# Fitting an antibody to a copper-binding protein

The target is a copper-binding protein from Zwartia, or possibly one domain of it. The site spans helices, strands and loops, mixing charged and nonpolar side chains.

Target sequence: MIKLFLGMTICALSANSFAQAMAEGVVRRIDLDNNKITIRHGDIKALDMPPMTMVFVAKQPALLKSLQPGDEVEFEAFEVNGQYLVGKIKKK

Starting antibody Fv: VH: QVQLVQSGAEVKKPGSSVKVSCKASGYTFNDNDMSWVRQAPGQGLEWIGGIPPLQGMANYNAKFQGRVTITVDKSTTTAYMELSSLRSEDTAVYFCAREDHYEDSTGFDVWGQGTTVTVSS VL: DIQMTQSPSSLSASVGDRVTITCKASQSVYSQLAWYQQKPGKAPKFLIYAASSRASGVPDRFSGSGSGTDFTLTISSLQPEDFATYFCQQDIITPLTFGQGTKLEIK

Structure prediction before any mutation:
């Protein structure tokens, strides 16, 4: 019973391996001309990223319009084609 | 109410240019990105490019590289798409569409009525 | 570019049927997937966002599911007004791309 259930659970977890990462950080810089935001973020386990300062590209430029350096934020983080992206992002 | 109203149908010759307008109303124009999407007769939807009105820097689908210019006029809350060097393959309905920027930033929530552009000899 | 492939390309169904349409991305788009309904001569109508959330005013019979590369739109009880073409669209990275469409015809 337990062995079969664990096997089925592993298959189910594999199907859901694409769950979005949620991260927290502090905005360091915003480059609206290049659609980029620099964030000093905490751990992002879904992307195997320890706490660090990284440059992200916004999924769409409008996401950045209300942010400024020093803002504490929660945000979605993605990696696509070697590029680090920020999706929804909001000031805490 | 949020509304996107586009300019009227155009008939063009190959090699010419077309400029389609999209007048936005009912919301703060600078709050949302604006995109252009086209649909050839009997075909699917194809993203052309988009522009954040506040920043004014458009991005484009590489397929249209060098032939498309997307602009905004913030004072009239109007977006424009100009496609040059027209070919018969550019015959399509051209839509402007507003992108929702709330929590999920996930799609085009408001569309213009479409502008038919016909390119023929 | 991320290719979006829908299945089937078309189908016919009866009023009251449960209908499923699938959309496959060529690489992970996470849950950044939208669905649109388009009737002939009309602009597309926003139906589903974030893979599974209904847009404002969309009836409960429409539901979306999936993440990563495999997505499904379900109509739990088909109505005559659901005759349309349905498109999926990824919005994770530009160029934004659409599936080729699924034409749903009512018997």
């Amino acid at each position: 019973m337990i062995k079969l259930f664990l096997g089925m659970t592993i298959c189910a977890l594999s199907a859901n391996s694409f769950a979005q990462a949620m991260a927290e950080g502090v905005v360091r810089r915003i480059d609206l001309d290049n659609n980029k935001i620099t964030i000093r973020h905490g751990d992002i386990k879904a992307l195997d990223m320890p706490p660090m300062t990284m440059v992200f590209v916004a999924k769409q430029p409008a996401l950045l319009k209300s942010l400024q350096p020093g803002d504490e934020v929660e945000f979605e983080a993605f990696e696509v084609n070697g590029q680090y992206l920020v999706g929804k992002i909001k000031k805490k | 109410q949020v509304q996107l109203v586009q300019s009227g149908a155009e008939v063009k010759k190959p090699g010419s240019s077309v400029k389609v307008s999209c007048k936005a109303s009912g919301y703060t124009f600078n709050d949302n990105d604006m995109s252009w999407v086209r649909q050839a007769p009997g075909q699917g939807l194809e993203w052309i490019g988009g522009i954040p009105p506040l920043q004014g820097m458009a991005n484009y689908n590489a397929k249209f590289q060098g032939r498309v210019t997307i602009t905004v006029d913030k004072s009239t809350t109007t977006a424009y798409m100009e496609l040059s060097s027209l070919r018969s393959e550019d015959t399509a309905v051209y839509f402007c569409a507003r992108e929702d920027h709330y929590e999920d930033s996930t799609g085009f929530d408001v569309w213009g009525q479409g502008t038919t552009v016909t390119v023929s000899s | 570019d991320i290719q979006m492939t829908q299945s089937p390309s078309s189908l016919s169904a009866s009023v009251g049927d449960r209908v499923t349409i699938t959309c496959k991305a060529s690489q992970s788009v996470y849950s950044q997937l939208a669905w649109y309904q388009q009737k002939p001569g009309k602009a597309p109508k926003f139906l589903i966002y974030a893979a599974s959330s209904r847009a404002s005013g969309v009836p409960d019979r429409f539901s979306g599911s999936g993440s990563g590369t495999d997505f499904t739109l379900t109509i739990s009880s088909l109505q005559p007004e659901d005759f349309a073409t349905y498109f999926c669209q990824q919005d994770i990275i530009t160029p934004l791309t659409f599936g080729q469409g699924t034409k749903l015809e009512i018997k």

All structures and binding changes described here come from computer prediction, with no laboratory measurement. Numbering is sequential along each chain and follows no antibody scheme. Antibody residues are marked heavy or light, and all others belong to the target. Each variant is built on and compared with the current lead, initially the starting design.

## The heavy-chain loops

What happens with heavy P52F and heavy M57K, both in CDR-H2? The variant far outperforms the start in silico and becomes the current lead. Heavy Pro52 rests against Pro61 alone, whereas phenylalanine also reaches Leu32, Ala62 and Lys65. Heavy Met57 lies against Asp33, while lysine only grazes Asp33 and Asn34. The ring plausibly covers more nonpolar surface, though either replacement may contribute.

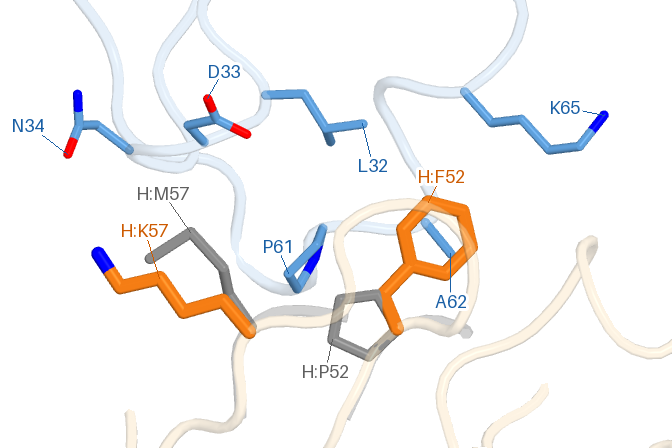
Heavy P52F and M57K, with old side chains gray, new ones orange, and target Leu32, Asp33, Asn34, Pro61, Ala62 and Lys65 blue. Dashes in these pictures mark polar contacts in a single prediction; the discussion ignores those that don't recur across predictions.

How does heavy F52L fare alongside heavy T106D in CDR-H3? The pair performs about the same in silico and is not kept. Leucine retains only Pro61 and Ala62. Aspartate turns a faint contact with Lys59 into a salt bridge but sits near the like-charged Glu76, so gains and losses may cancel.

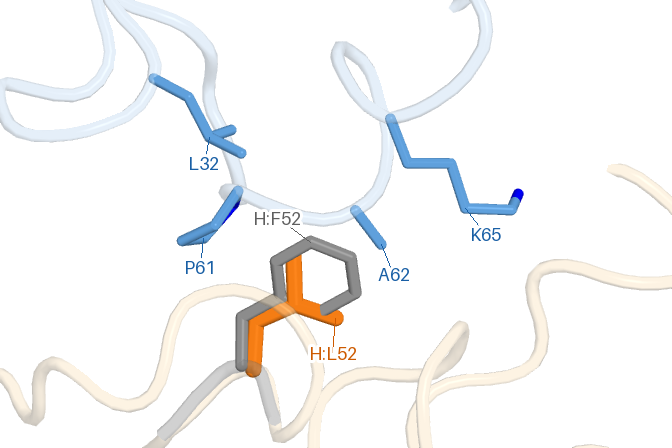
Heavy F52L beside target Leu32, Pro61, Ala62 and Lys65.

## Across both chains

What about heavy D100I in CDR-H3 with light D91Y in CDR-L3? This variant greatly underperforms in silico and is dropped. In the lead, heavy Asp100 skims Gln60, while light Asp91 holds Lys59 through a salt bridge and a backbone hydrogen bond. Losing that charge pair is a plausible cause, but the variant cannot be placed reliably on the target.

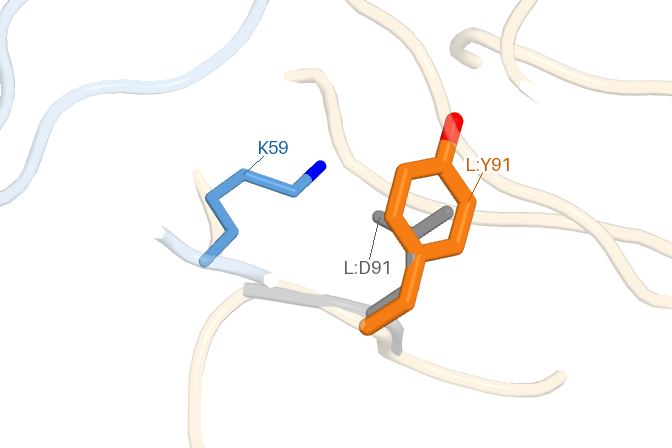
Light D91Y near target Lys59, overlaid on the lead's pose.

What do heavy N30Q in CDR-H1 and light Y30F in CDR-L1 do? They underperform by a wide margin in silico, leaving the bound arrangement uncertain. Heavy Asn30 hardly meets Lys65, but light Tyr30 leans on Phe78 and hydrogen-bonds to the Glu79 backbone. Phenylalanine lacks tyrosine's hydroxyl, which may be the costly difference.

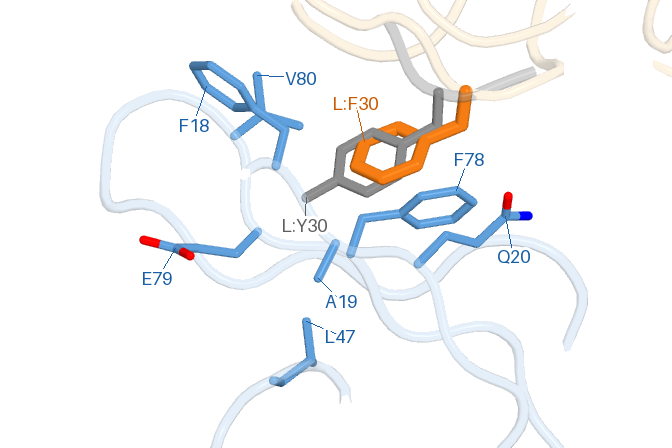
Light Y30F with target Phe78, Glu79, Val80 and their neighbours.

How does CDR-H2 respond to heavy L54V with heavy K57A? In silico the variant severely underperforms. Both side chains shorten, perhaps giving up the packing of heavy Leu54 against Lys65 and the slight contacts of heavy Lys57 with Asp33 and Asn34. No dependable structure emerges to settle the cause.

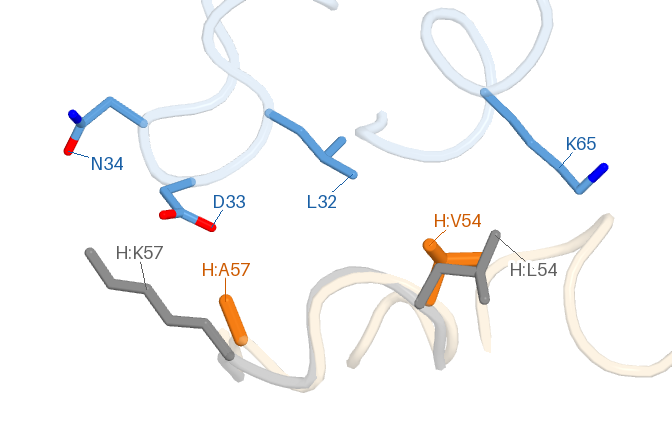
Heavy L54V and K57A overlaid on the lead's pose, near target Leu32, Asp33, Asn34 and Lys65.

## Around the target's Ala62

What does heavy H101V in CDR-H3 do alone? It roughly matches the current lead in silico and is not adopted. Histidine contacts Gln60, Ala62 and Leu63, and valine keeps the first two, suggesting that a small nonpolar side chain suffices here.

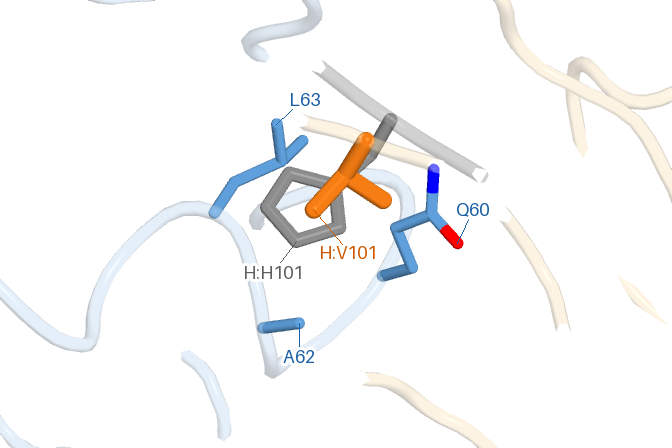
Heavy H101V beside target Gln60, Ala62 and Leu63.

And heavy H101D with light Q32F in CDR-L1? The pair underperforms sharply in silico, and its new contacts cannot be trusted. One replacement puts charge where histidine meets Gln60, Ala62 and Leu63. The other removes a glutamine that hydrogen-bonds to Lys59 and rests on Phe78. Either could be responsible.

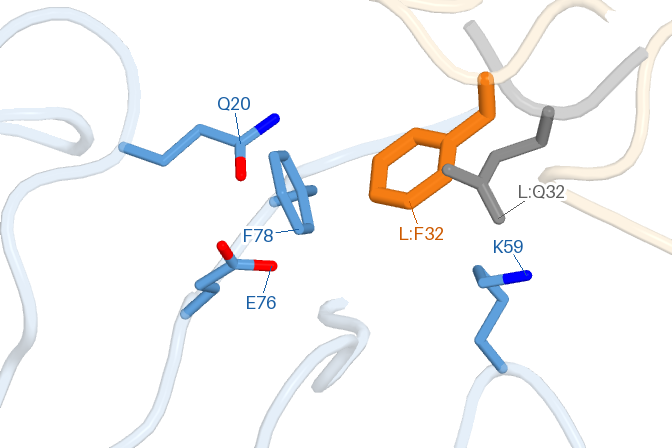
Light Q32F with target Gln20, Lys59, Glu76 and Phe78.

What follows from heavy F52D alone? It greatly underperforms in silico. Aspartate keeps Pro61 and forms a salt bridge with Lys65, but gives up Leu32 and Ala62. Heavy Asp31 also loses its own bridge to Lys65, and heavy Asp33 its hydrogen bond to Ala62. A new charge pair apparently cannot replace broad nonpolar packing.

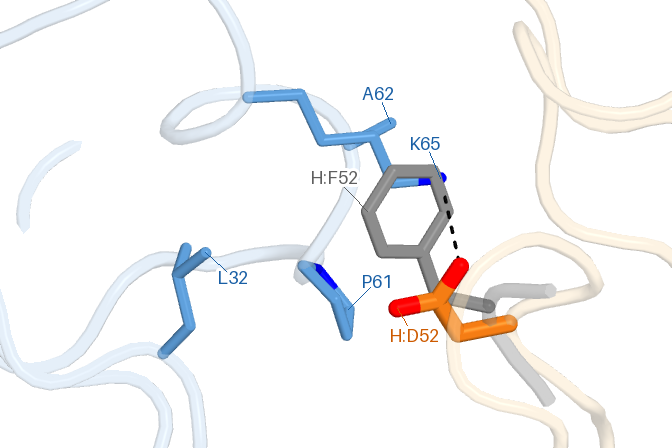
Heavy F52D beside target Leu32, Pro61, Ala62 and Lys65.

## The rim of the interface

How do heavy Y102D and heavy T106G fare in CDR-H3? Together they outperform the current lead in silico and carry forward. Neither residue at heavy position 102 contacts the target steadily. Glycine brushes Lys59, as threonine does, and also Gln60, while heavy His101 loses Gln60 and Leu63. These contacts do not explain the gain.

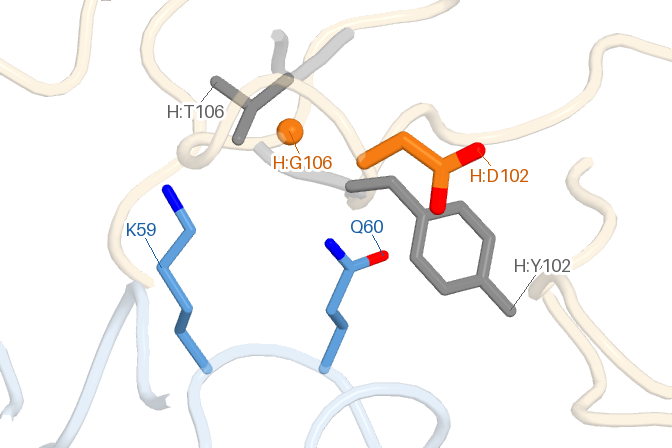
Heavy Y102D and T106G with target Lys59 and Gln60.

What about heavy L54D with light S31Q in CDR-L1? The result is about level in silico, so the lead stands. Leucine and aspartate both merely graze Lys65 here, and glutamine just reaches Gln20 where serine has no steady partner. Such marginal contacts may count for little.

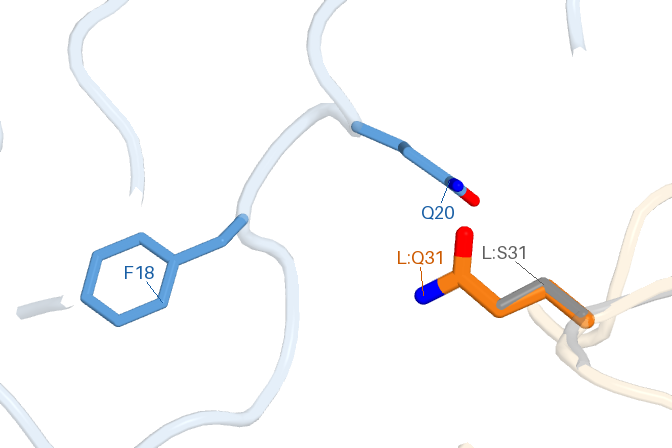
Light S31Q near target Phe18 and Gln20.

What if CDR-H3 takes heavy D104S and heavy G106S? Performance in silico is essentially unchanged, and neither is kept. The first gives up a faint contact with Lys88, and the second still skims Lys59 and Gln60. Heavy Phe52 loses Leu32, but overall the serines seem tolerated.

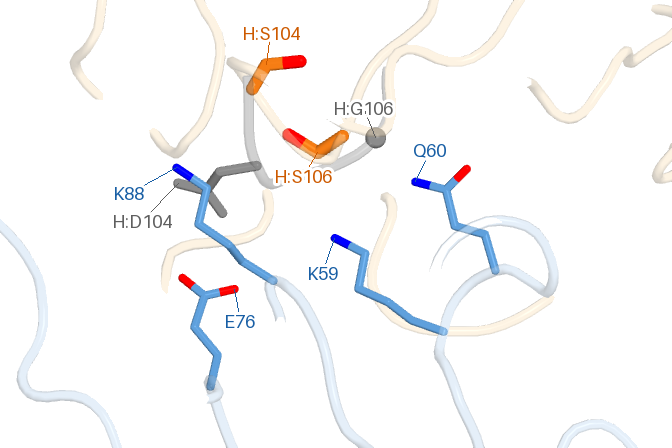
Heavy D104S and G106S with target Lys59, Gln60, Glu76 and Lys88.

## The target's Lys59 and Pro61

How does light Y30F do with light D91N? The variant far underperforms in silico and finds no reliable placement. Both replacements roughly preserve shape, but they remove the hydroxyl available to the Glu79 backbone and the charge paired with Lys59. At least one of these polar links probably matters.

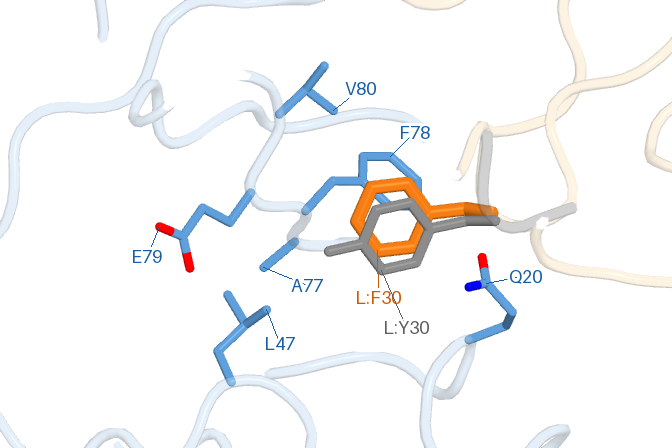
Light Y30F overlaid on the lead's pose, near target Phe78, Glu79 and Val80.

What comes of heavy F52P with light S31D? This combination underperforms in silico. Proline keeps Pro61 but loses Leu32, Ala62 and Lys65, while aspartate replaces an unengaged serine and brings negative charge near Glu76. Reduced packing and repulsion may both contribute.

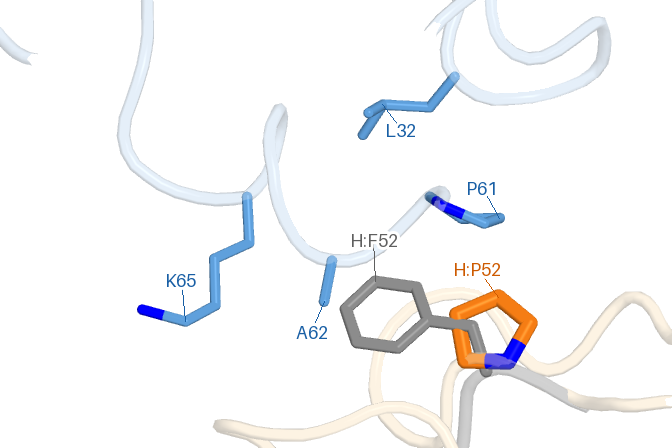
Heavy F52P beside target Leu32, Pro61, Ala62 and Lys65.

What happens when heavy N32I in CDR-H1 accompanies heavy F52D? In silico the pair underperforms by a large margin. Isoleucine trades a glancing contact with Ala62 for one with Lys65. Heavy Asp52 and heavy Asp33 both form salt bridges with Lys65, yet these seem not to offset the ring's lost packing.

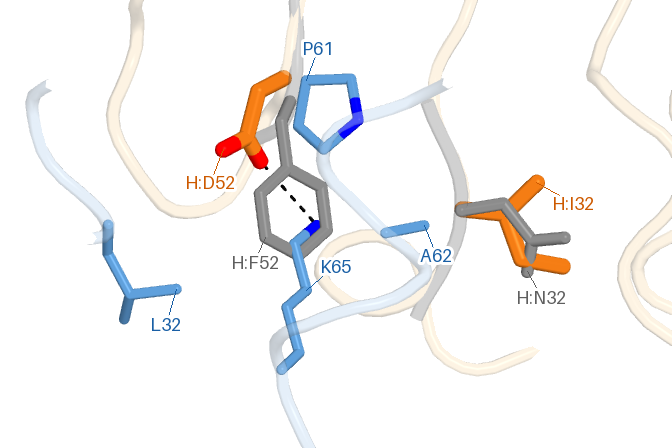
Heavy N32I and F52D with target Leu32, Pro61, Ala62 and Lys65.

What does heavy D33V in CDR-H1 do alone? It outperforms the current lead in silico and takes its place. Aspartate's hydrogen bond to the Ala62 backbone gives way to valine's packing against Pro61. This patch likely prefers a nonpolar neighbour, since shielding a charge from water is costly.

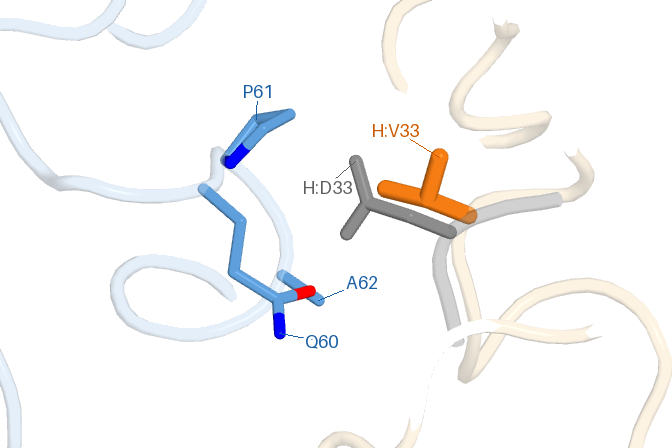
Heavy D33V beside target Gln60, Pro61 and Ala62.

How does heavy H101V fare with light L96W in CDR-L3? The variant outperforms in silico, and both replacements carry forward. Valine contacts Gln60, Ala62 and Leu63, where histidine now meets only Ala62. Tryptophan just reaches Lys59, whereas leucine has no steady contact, and light Ile92 and light Ile93 gain Leu85. Valine alone is neutral in an earlier lead, so the gain may reflect tryptophan, the pairing or the changed surroundings.

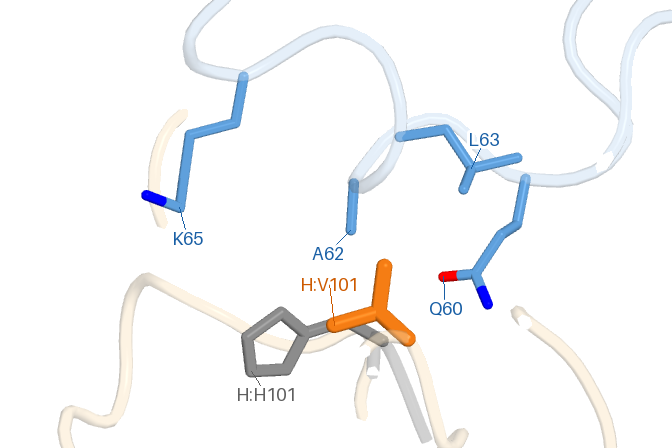
Heavy H101V with target Gln60, Ala62, Leu63 and Lys65.

## Beside the target's Phe78

What is the effect of light Q32F by itself? It strongly underperforms in silico. The ring keeps glutamine's contact with Phe78 but lies against Lys59 without hydrogen-bonding to it. Heavy Val101 and heavy Ser105 also lose Leu63, and the latter its hydrogen bond to Gln60. A bulky nonpolar group seems ill-suited between Lys59 and Glu76.

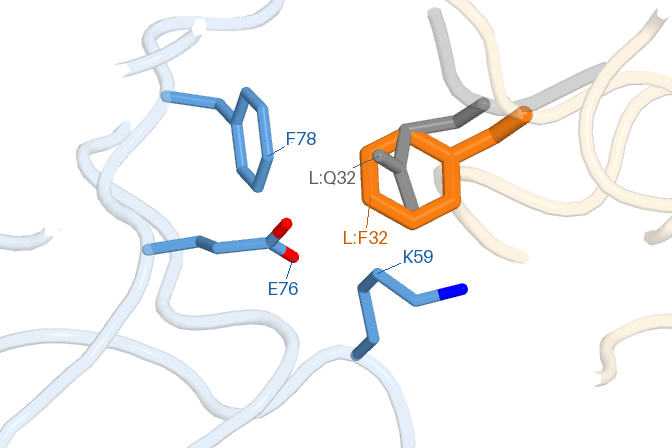
Light Q32F beside target Lys59, Glu76 and Phe78.

And light Q32K with heavy Q55M in CDR-H2? They run about even with the current lead in silico and are not kept. Lysine retains Phe78 and loses the hydrogen bond to Lys59, now a like-charged neighbour, but forms a salt bridge with Glu76. Methionine adds Asp33 to the existing Leu32 contact. Either addition may compensate.

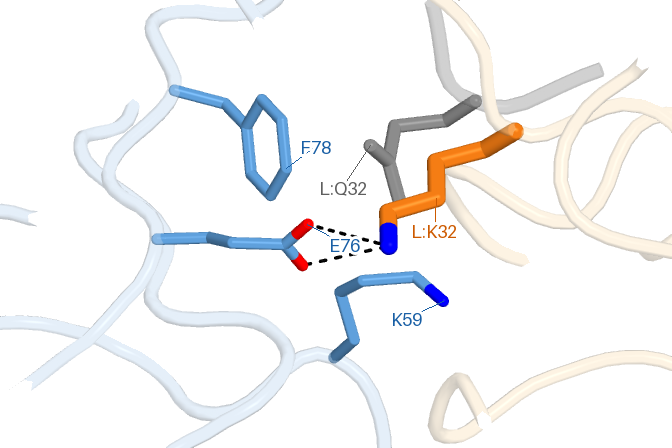
Light Q32K beside target Lys59, Glu76 and Phe78.

## The whole interface

The best design carries heavy D33V, P52F, M57K, H101V, Y102D and T106G, plus light L96W. It far outperforms the start in silico, with a confidently predicted interface.

Its sequence: VH: QVQLVQSGAEVKKPGSSVKVSCKASGYTFNDNVMSWVRQAPGQGLEWIGGIFPLQGKANYNAKFQGRVTITVDKSTTTAYMELSSLRSEDTAVYFCAREDVDEDSGGFDVWGQGTTVTVSS VL: DIQMTQSPSSLSASVGDRVTITCKASQSVYSQLAWYQQKPGKAPKFLIYAASSRASGVPDRFSGSGSGTDFTLTISSLQPEDFATYFCQQDIITPWTFGQGTKLEIK

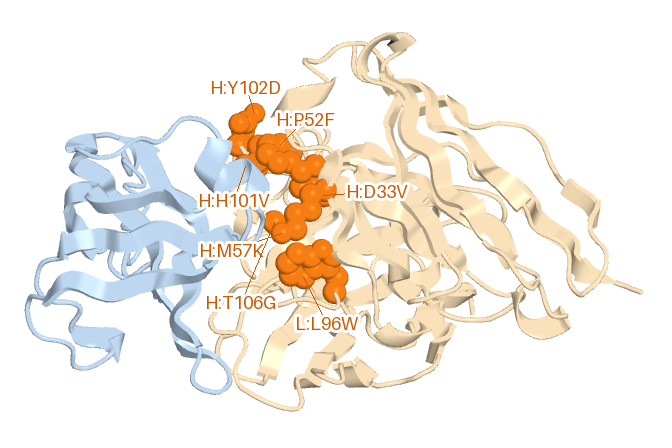
The final complex, with the target pale blue, the antibody pale orange and side chains that differ from the start as orange spheres.

The predictions favor nonpolar cover over the target's Pro61, Ala62 and Leu63: a large hydrophobic side chain at heavy position 52 and valine at heavy position 33, with valine also fitting at heavy position 101.

Around Lys59 and Glu79, they favor keeping polar partners: the hydrogen bond of light Gln32, the charge of light Asp91 and the hydroxyl of light Tyr30, although the last two are tested only in paired replacements. Light Ile92 and light Ile93 together cover Phe78, Val80 and Leu85.

They disfavor aspartate at heavy position 52, phenylalanine at light position 32, and shortening heavy Leu54 and heavy Lys57 together. An added salt bridge is not expected to strengthen binding here if it costs the packing around Pro61.